Editing a nanobody against a bacterial GAF domain

The target was a GAF domain-containing protein from Betaproteobacteria, possibly just one domain of it. Its site combined an exposed strand, neighbouring loops and short helical stretches, with acidic side chains near hydrophobic ones.

Target sequence: MVNDEQRRLEKLYALGLLDSAPEDFFDTITRVASTILDTPISLISLVDEHRQWFKSKHGVEVSETARDISFCTHAVESGEQLIVENALTDERFARNPLVLNAPNIRFYAGIPIKSLEGYALGTLCVIDEKPKKPTEKELAG

Starting nanobody: QVQLVESGGGLVQAEGSLRLSCLVSGDLLRYFNSGWYRQAPGKQREFVARITVTDRTTYADSVRGRFTISKDNSKKTLYLQMGSLQPEDTAVYYCRLEPFPSYWGQGTQVTVSS

Every structure and binding outcome here was computed, not measured. Numbering runs sequentially along each chain, without an antibody scheme. Each mutant was built from and compared with the incumbent, the best design so far.

The first mutant combined Y31W and T54I. Tyr31 in CDR1 had lain against the target's Ala66, Asp68, Ile69 and Pro97, and Thr54 in CDR2 against its Arg51. The pair came out ahead in the prediction and became the incumbent. Trp31 kept a backbone hydrogen bond to Ala66 and covered Ile69 and Pro97, a nonpolar patch that plausibly suited the larger ring. Ile54 still met Arg51. The binder's Asn33 and Glu98 gained hydrogen bonds to target Ser63, while other CDR3 contacts lapsed.

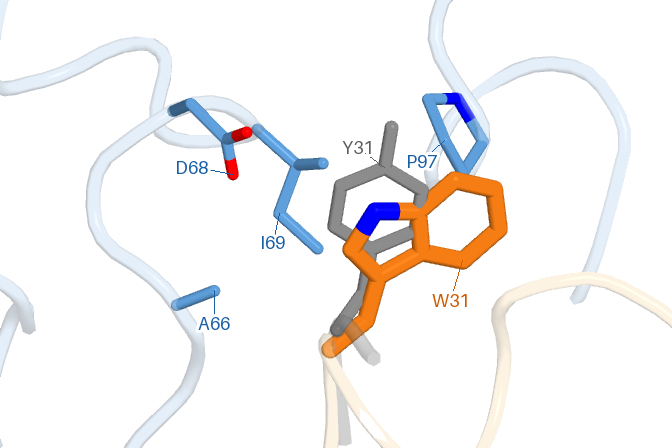
Y31W beside target Ala66, Asp68, Ile69 and Pro97, with the old side chain gray, the new one orange and target residues blue. Dashes in these pictures mark polar contacts in a single prediction; some don't hold up in repeat predictions, and the text doesn't count them.

Next came L28F and T52N. Leu28 in CDR1 had no steady partner, and Thr52 in CDR2 rested on target Glu64. These edits were expected to enhance affinity and were carried forward. Phe28 reached target Asn101, Asn52 hydrogen-bonded to Glu64, and the binder's Arg50 gained a salt bridge to that same glutamate. Either the ring's reach or the amide's fit to a carboxylate could have helped.

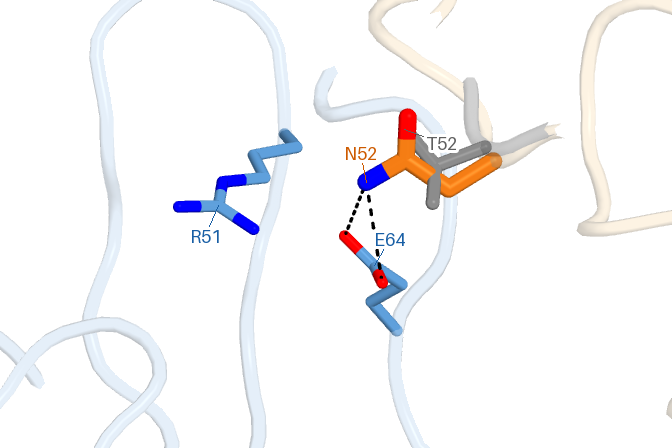
T52N with target Arg51 and Glu64.

N33R and S34V changed the end of CDR1, where Asn33 hydrogen-bonded to target Ser63 and Glu64 and Ser34 made no lasting contact. The mutant fell far behind in the prediction. Arg33 only grazed those partners, Val34 stayed off the target, and the binder's Arg50 and Glu98 lost polar contacts with the strand. Those losses may have contributed, though contacts alone could not settle the cause.

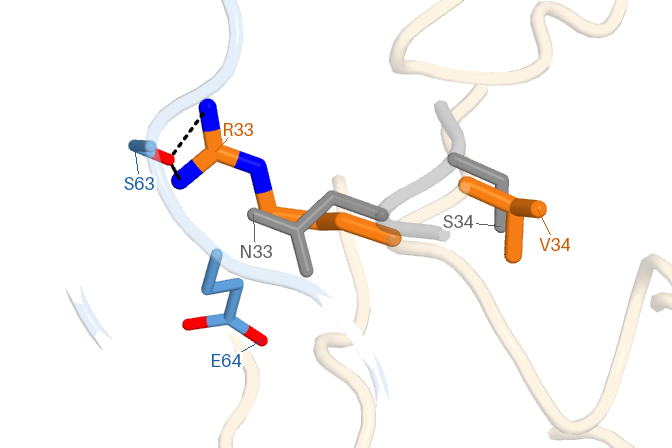
N33R and S34V near target Ser63 and Glu64.

R30L and V53N replaced a CDR1 arginine paired with target Asp68 and a CDR2 valine lying on target Arg51, Glu64 and Thr65. They were expected to reduce affinity sharply, and no reliable binding arrangement emerged. Leucine cannot form the salt bridge, and asparagine may have been too polar for the valine's place.

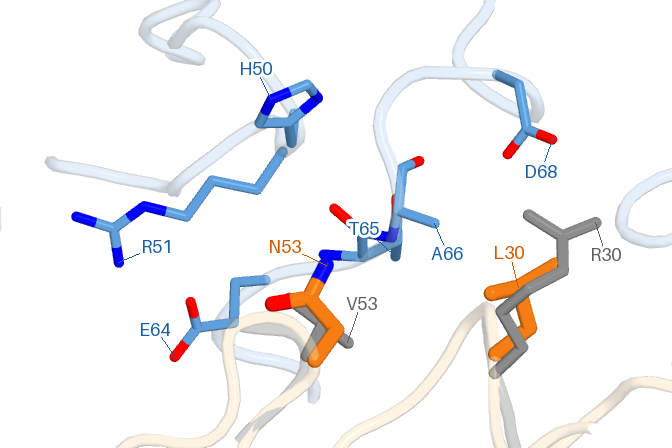
V53N and R30L laid onto the earlier pose, near target Arg51, Glu64, Thr65 and Asp68.

R30I changed the same partner of Asp68, alongside E98D in CDR3, where Glu98 touched target Val62 and hydrogen-bonded to Ser63. This mutant came out far behind, and the prediction could not place it with confidence. The missing positive charge was one suspect, and aspartate's shorter reach another.

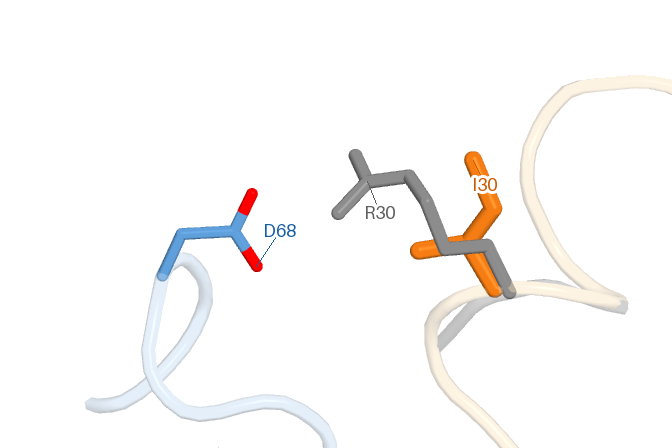
R30I laid onto the earlier pose, beside target Asp68.

R56G and E98G removed two side chains. Arg56 in CDR2 had bridged to target Asp19, despite sitting near the target's positive Arg51, and Glu98 had held Ser63. The prediction put the mutant behind the incumbent. Neither glycine made steady contact, and the binder's Arg50 let go of the strand. Phe100 of CDR3 gained hydrophobic contacts, apparently too little compensation.

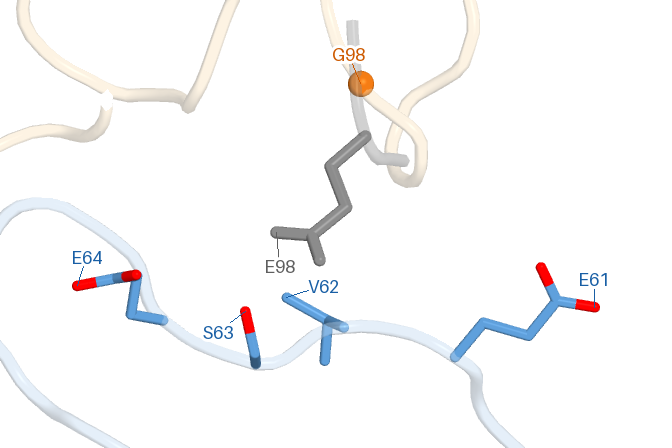
E98G near target Val62, Ser63 and Glu64.

P99L and F100Y altered CDR3, where Pro99 just brushed target Val62 and Phe100 brushed Ala102. The mutant came out level in the prediction, so the incumbent stayed. Leu99 remained peripheral and Tyr100 settled on target Val60, while the binder's Asn33 and Glu98 lost hydrogen bonds to Ser63. Gains and losses may have cancelled.

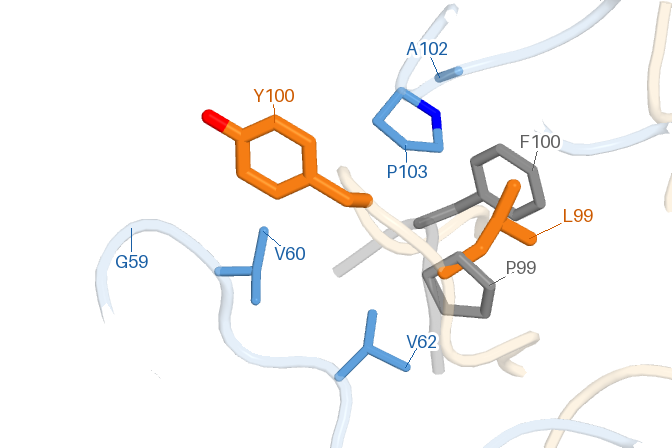
F100Y and P99L near target Val60, Val62 and Ala102, with the old binder laid onto the new pose.

W31Y and N52T restored two starting residues, replacing the tryptophan on target Ile69 and Pro97 and the asparagine bonded to Glu64. Together they were expected to reduce affinity. Tyr31 kept the same partners, but Thr52 hardly reached Glu64, and the binder's Arg50 lost its salt bridge. A smaller ring or the missing amide could each account for the decline.

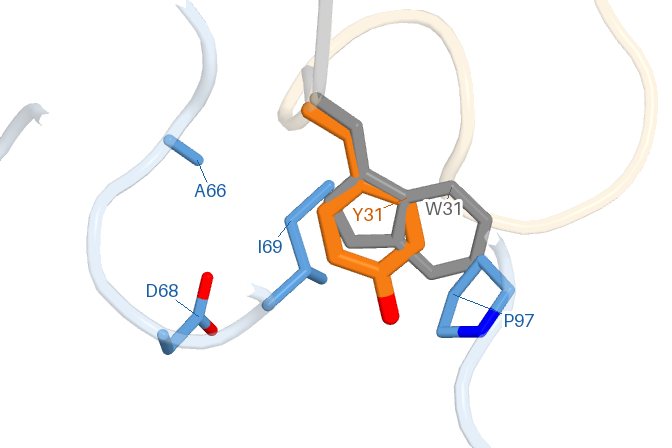
W31Y against target Ala66, Asp68, Ile69 and Pro97.

In CDR2, R50M and V53A replaced the arginine engaging target Ser63 and Glu64 and the valine packed along the strand. The result lay far behind in the prediction. Met50 found no stable partner, and Ala53 touched target Ala66 instead of Arg51, Glu64 and Thr65. Losing polar contacts and packing together probably outweighed new contacts from the binder's Ile54 and Phe100.

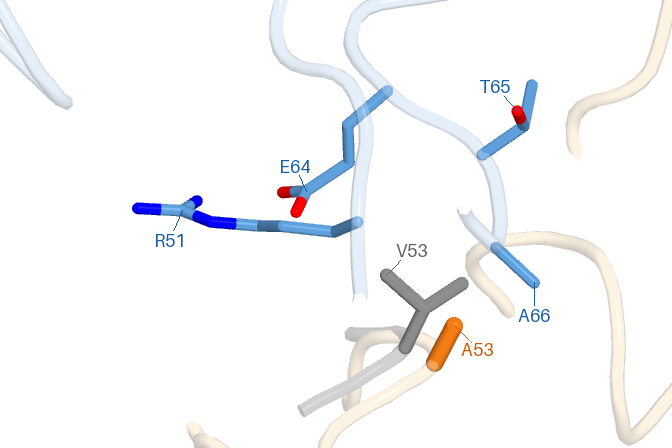
V53A near target Arg51, Glu64, Thr65 and Ala66.

F28I and R56Y changed the ring on target Asn101 and the arginine paired with Asp19. A large drop in affinity was expected, and the binder's placement became uncertain. Isoleucine has less reach than phenylalanine and tyrosine lacks a positive charge, so both ends of the interface may have loosened.

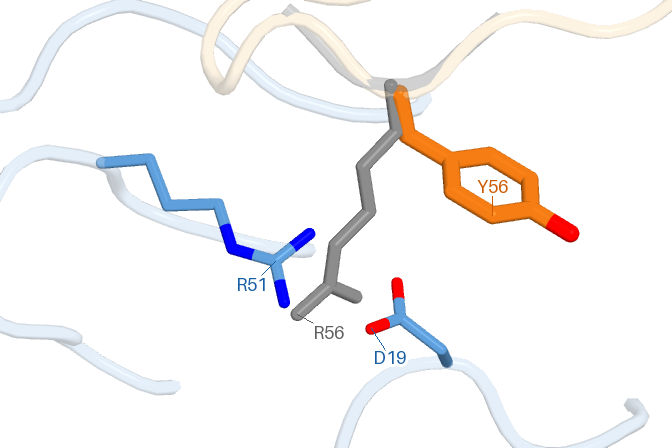
R56Y laid onto the earlier pose, near target Asp19 and Arg51.

N33H and N52W put rings in place of two asparagines, both bonded to target Glu64 and Asn33 also to Ser63. The prediction left this mutant far behind. His33 bonded to the backbone of Ser63, but both rings merely rested against Glu64, and the binder's Arg50 lost its hold. The carboxylate seemed poorly served by packing in place of these polar partners.

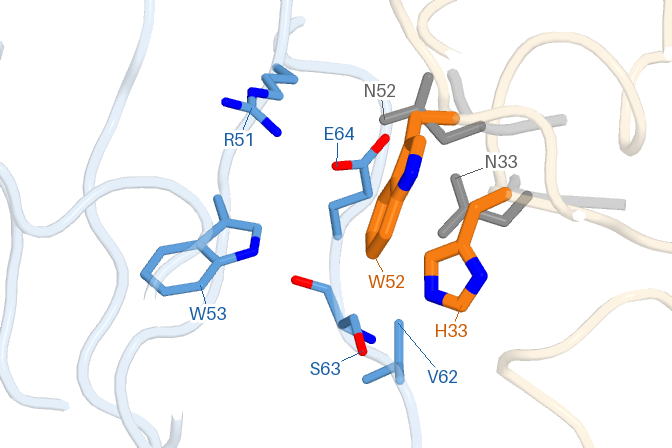
N33H and N52W near target Val62, Ser63 and Glu64.

R30W and N33S exchanged the partner of target Asp68 and the asparagine spanning Ser63 and Glu64. They were expected to reduce affinity greatly, with no dependable model of the complex. Tryptophan offers aspartate no countercharge, and serine may have been too short to reach the strand.

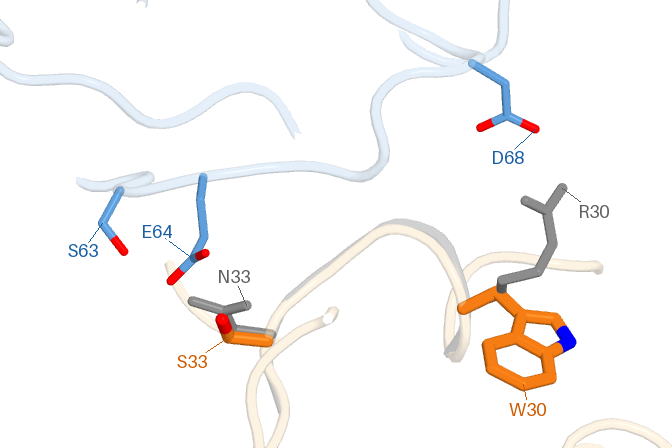
N33S and R30W laid onto the earlier pose, near target Ser63, Glu64 and Asp68.

W31T, V53T and E98Q touched all three CDRs: the ring on target Ile69 and Pro97, the valine on the strand, and the glutamate bonded to Ser63. This mutant came out far behind, without a trustworthy predicted pose. The threonines took away nonpolar surface, a plausible cost, but the three effects could not be separated.

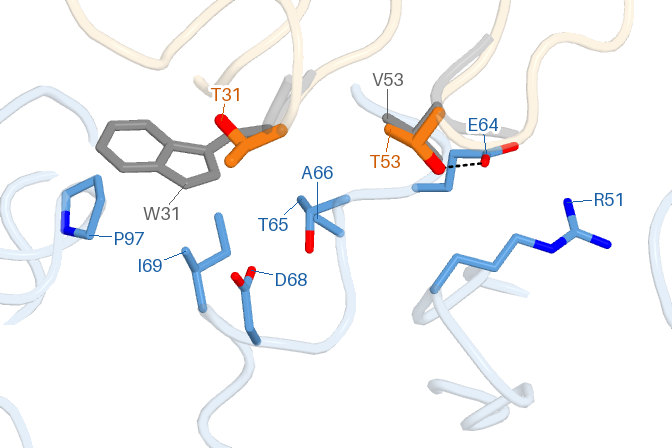
W31T and V53T near target Arg51, Glu64, Thr65, Ile69 and Pro97.

F28W and N52F enlarged the residues touching target Asn101 and Glu64, respectively. In the prediction the mutant finished behind. Trp28 still met Asn101, while Phe52 lay on Glu64 with no way to hydrogen-bond, and the binder's Asn33 and Arg50 lost their bonds to it too. As with threonine and tryptophan at 52, this suggested a preference for the small amide.

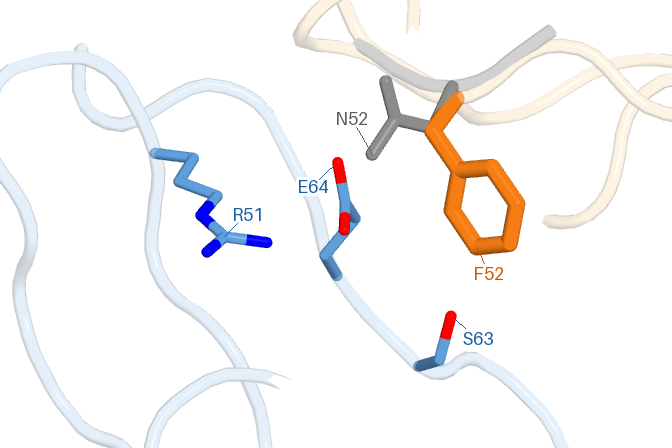
N52F near target Arg51, Ser63 and Glu64.

R30V and R56L replaced the arginines paired with target Asp68 and Asp19. Affinity was expected to fall steeply, and no convincing pose was found. Neither hydrophobic side chain could complement an aspartate, which probably left the binder without its charged anchors.

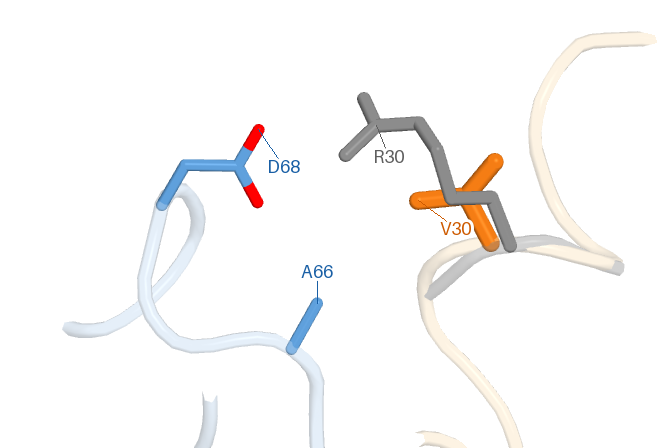
R30V laid onto the earlier pose, near target Ala66 and Asp68.

N33R and S34V returned, now with P99G. Asn33 had bonded to target Ser63 and Glu64, Ser34 had no steady contact, and Pro99 skimmed Val62. The trio came out ahead in the prediction and became the incumbent. Arg33 packed against Glu64, Val34 stayed clear, and Gly99 still only skimmed Val62. The binder's Val53 gained a backbone hydrogen bond to Glu64 and Phe100 reached target Val60, although Arg50 lost its salt bridge.

Since the same pair without P99G had fallen far behind, the glycine made the difference in this combination. Its own contacts did not explain why; perhaps it freed CDR3 to settle around the new neighbours. P99G was never tested alone.

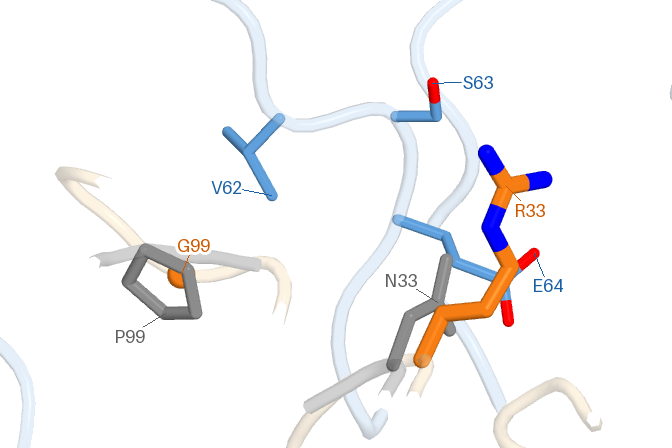
N33R and P99G near target Val62, Ser63 and Glu64.

F28L and W31Y put starting residues back in place of the rings on target Asn101 and on Ile69 and Pro97. They were expected to reduce affinity, and the incumbent stood. Leu28 only grazed Pro97 and Asn101. Tyr31 added contacts with target Ala66 and Asp68, so touching more residues was apparently no substitute for the larger side chains.

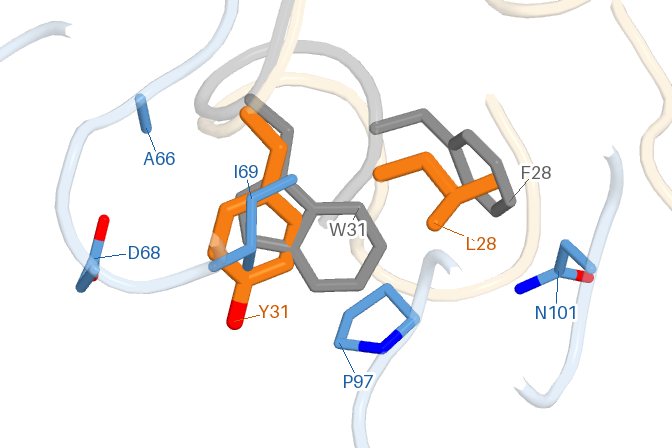
W31Y and F28L near target Ala66, Asp68, Ile69, Pro97 and Asn101.

The best design overall carried L28F, Y31W, N33R, S34V, T52N, T54I and P99G. It came out far ahead of the start in the prediction, with a confidently modelled interface.

Final nanobody: QVQLVESGGGLVQAEGSLRLSCLVSGDFLRWFRVGWYRQAPGKQREFVARINVIDRTTYADSVRGRFTISKDNSKKTLYLQMGSLQPEDTAVYYCRLEGFPSYWGQGTQVTVSS

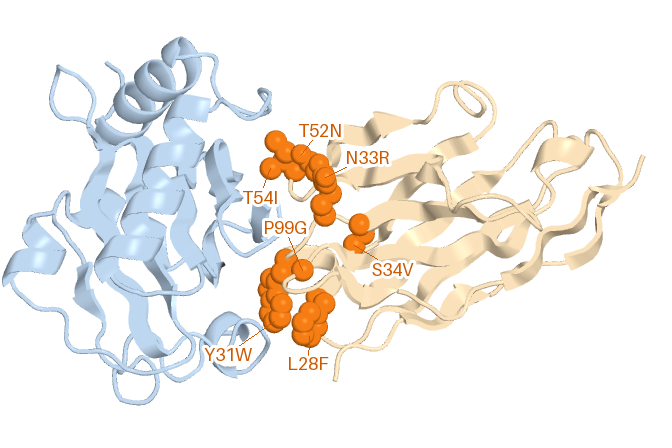
The final complex, target pale blue and binder pale orange, with side chains that differ from the start as orange spheres.

The predictions favored arginines at binder positions 30 and 56, facing target Asp68 and Asp19. They also favored aromatic packing: Phe28 on target Asn101, Trp31 on Ile69 and Pro97, Phe32 on Thr65 and Leu98, and Phe100 among Val60, Val62, Leu98 and Pro103. Along the target's strand they favored Asn52 donating a hydrogen bond to Glu64, with nonpolar Val53 and Ile54 against Arg51. Binder Arg33 and Val34 were favored only with Gly99, and the Arg50 salt bridge proved dispensable in that setting.

The changes to avoid were uncharged residues at 30 or 56, rings at 52, smaller side chains at 28, 31 or 53, polar ones at 53, and replacements for the binder's Glu98. Every mutant that altered Arg30 lost its pose, the strongest such pattern, but edits always came in groups, so these preferences remain inferences.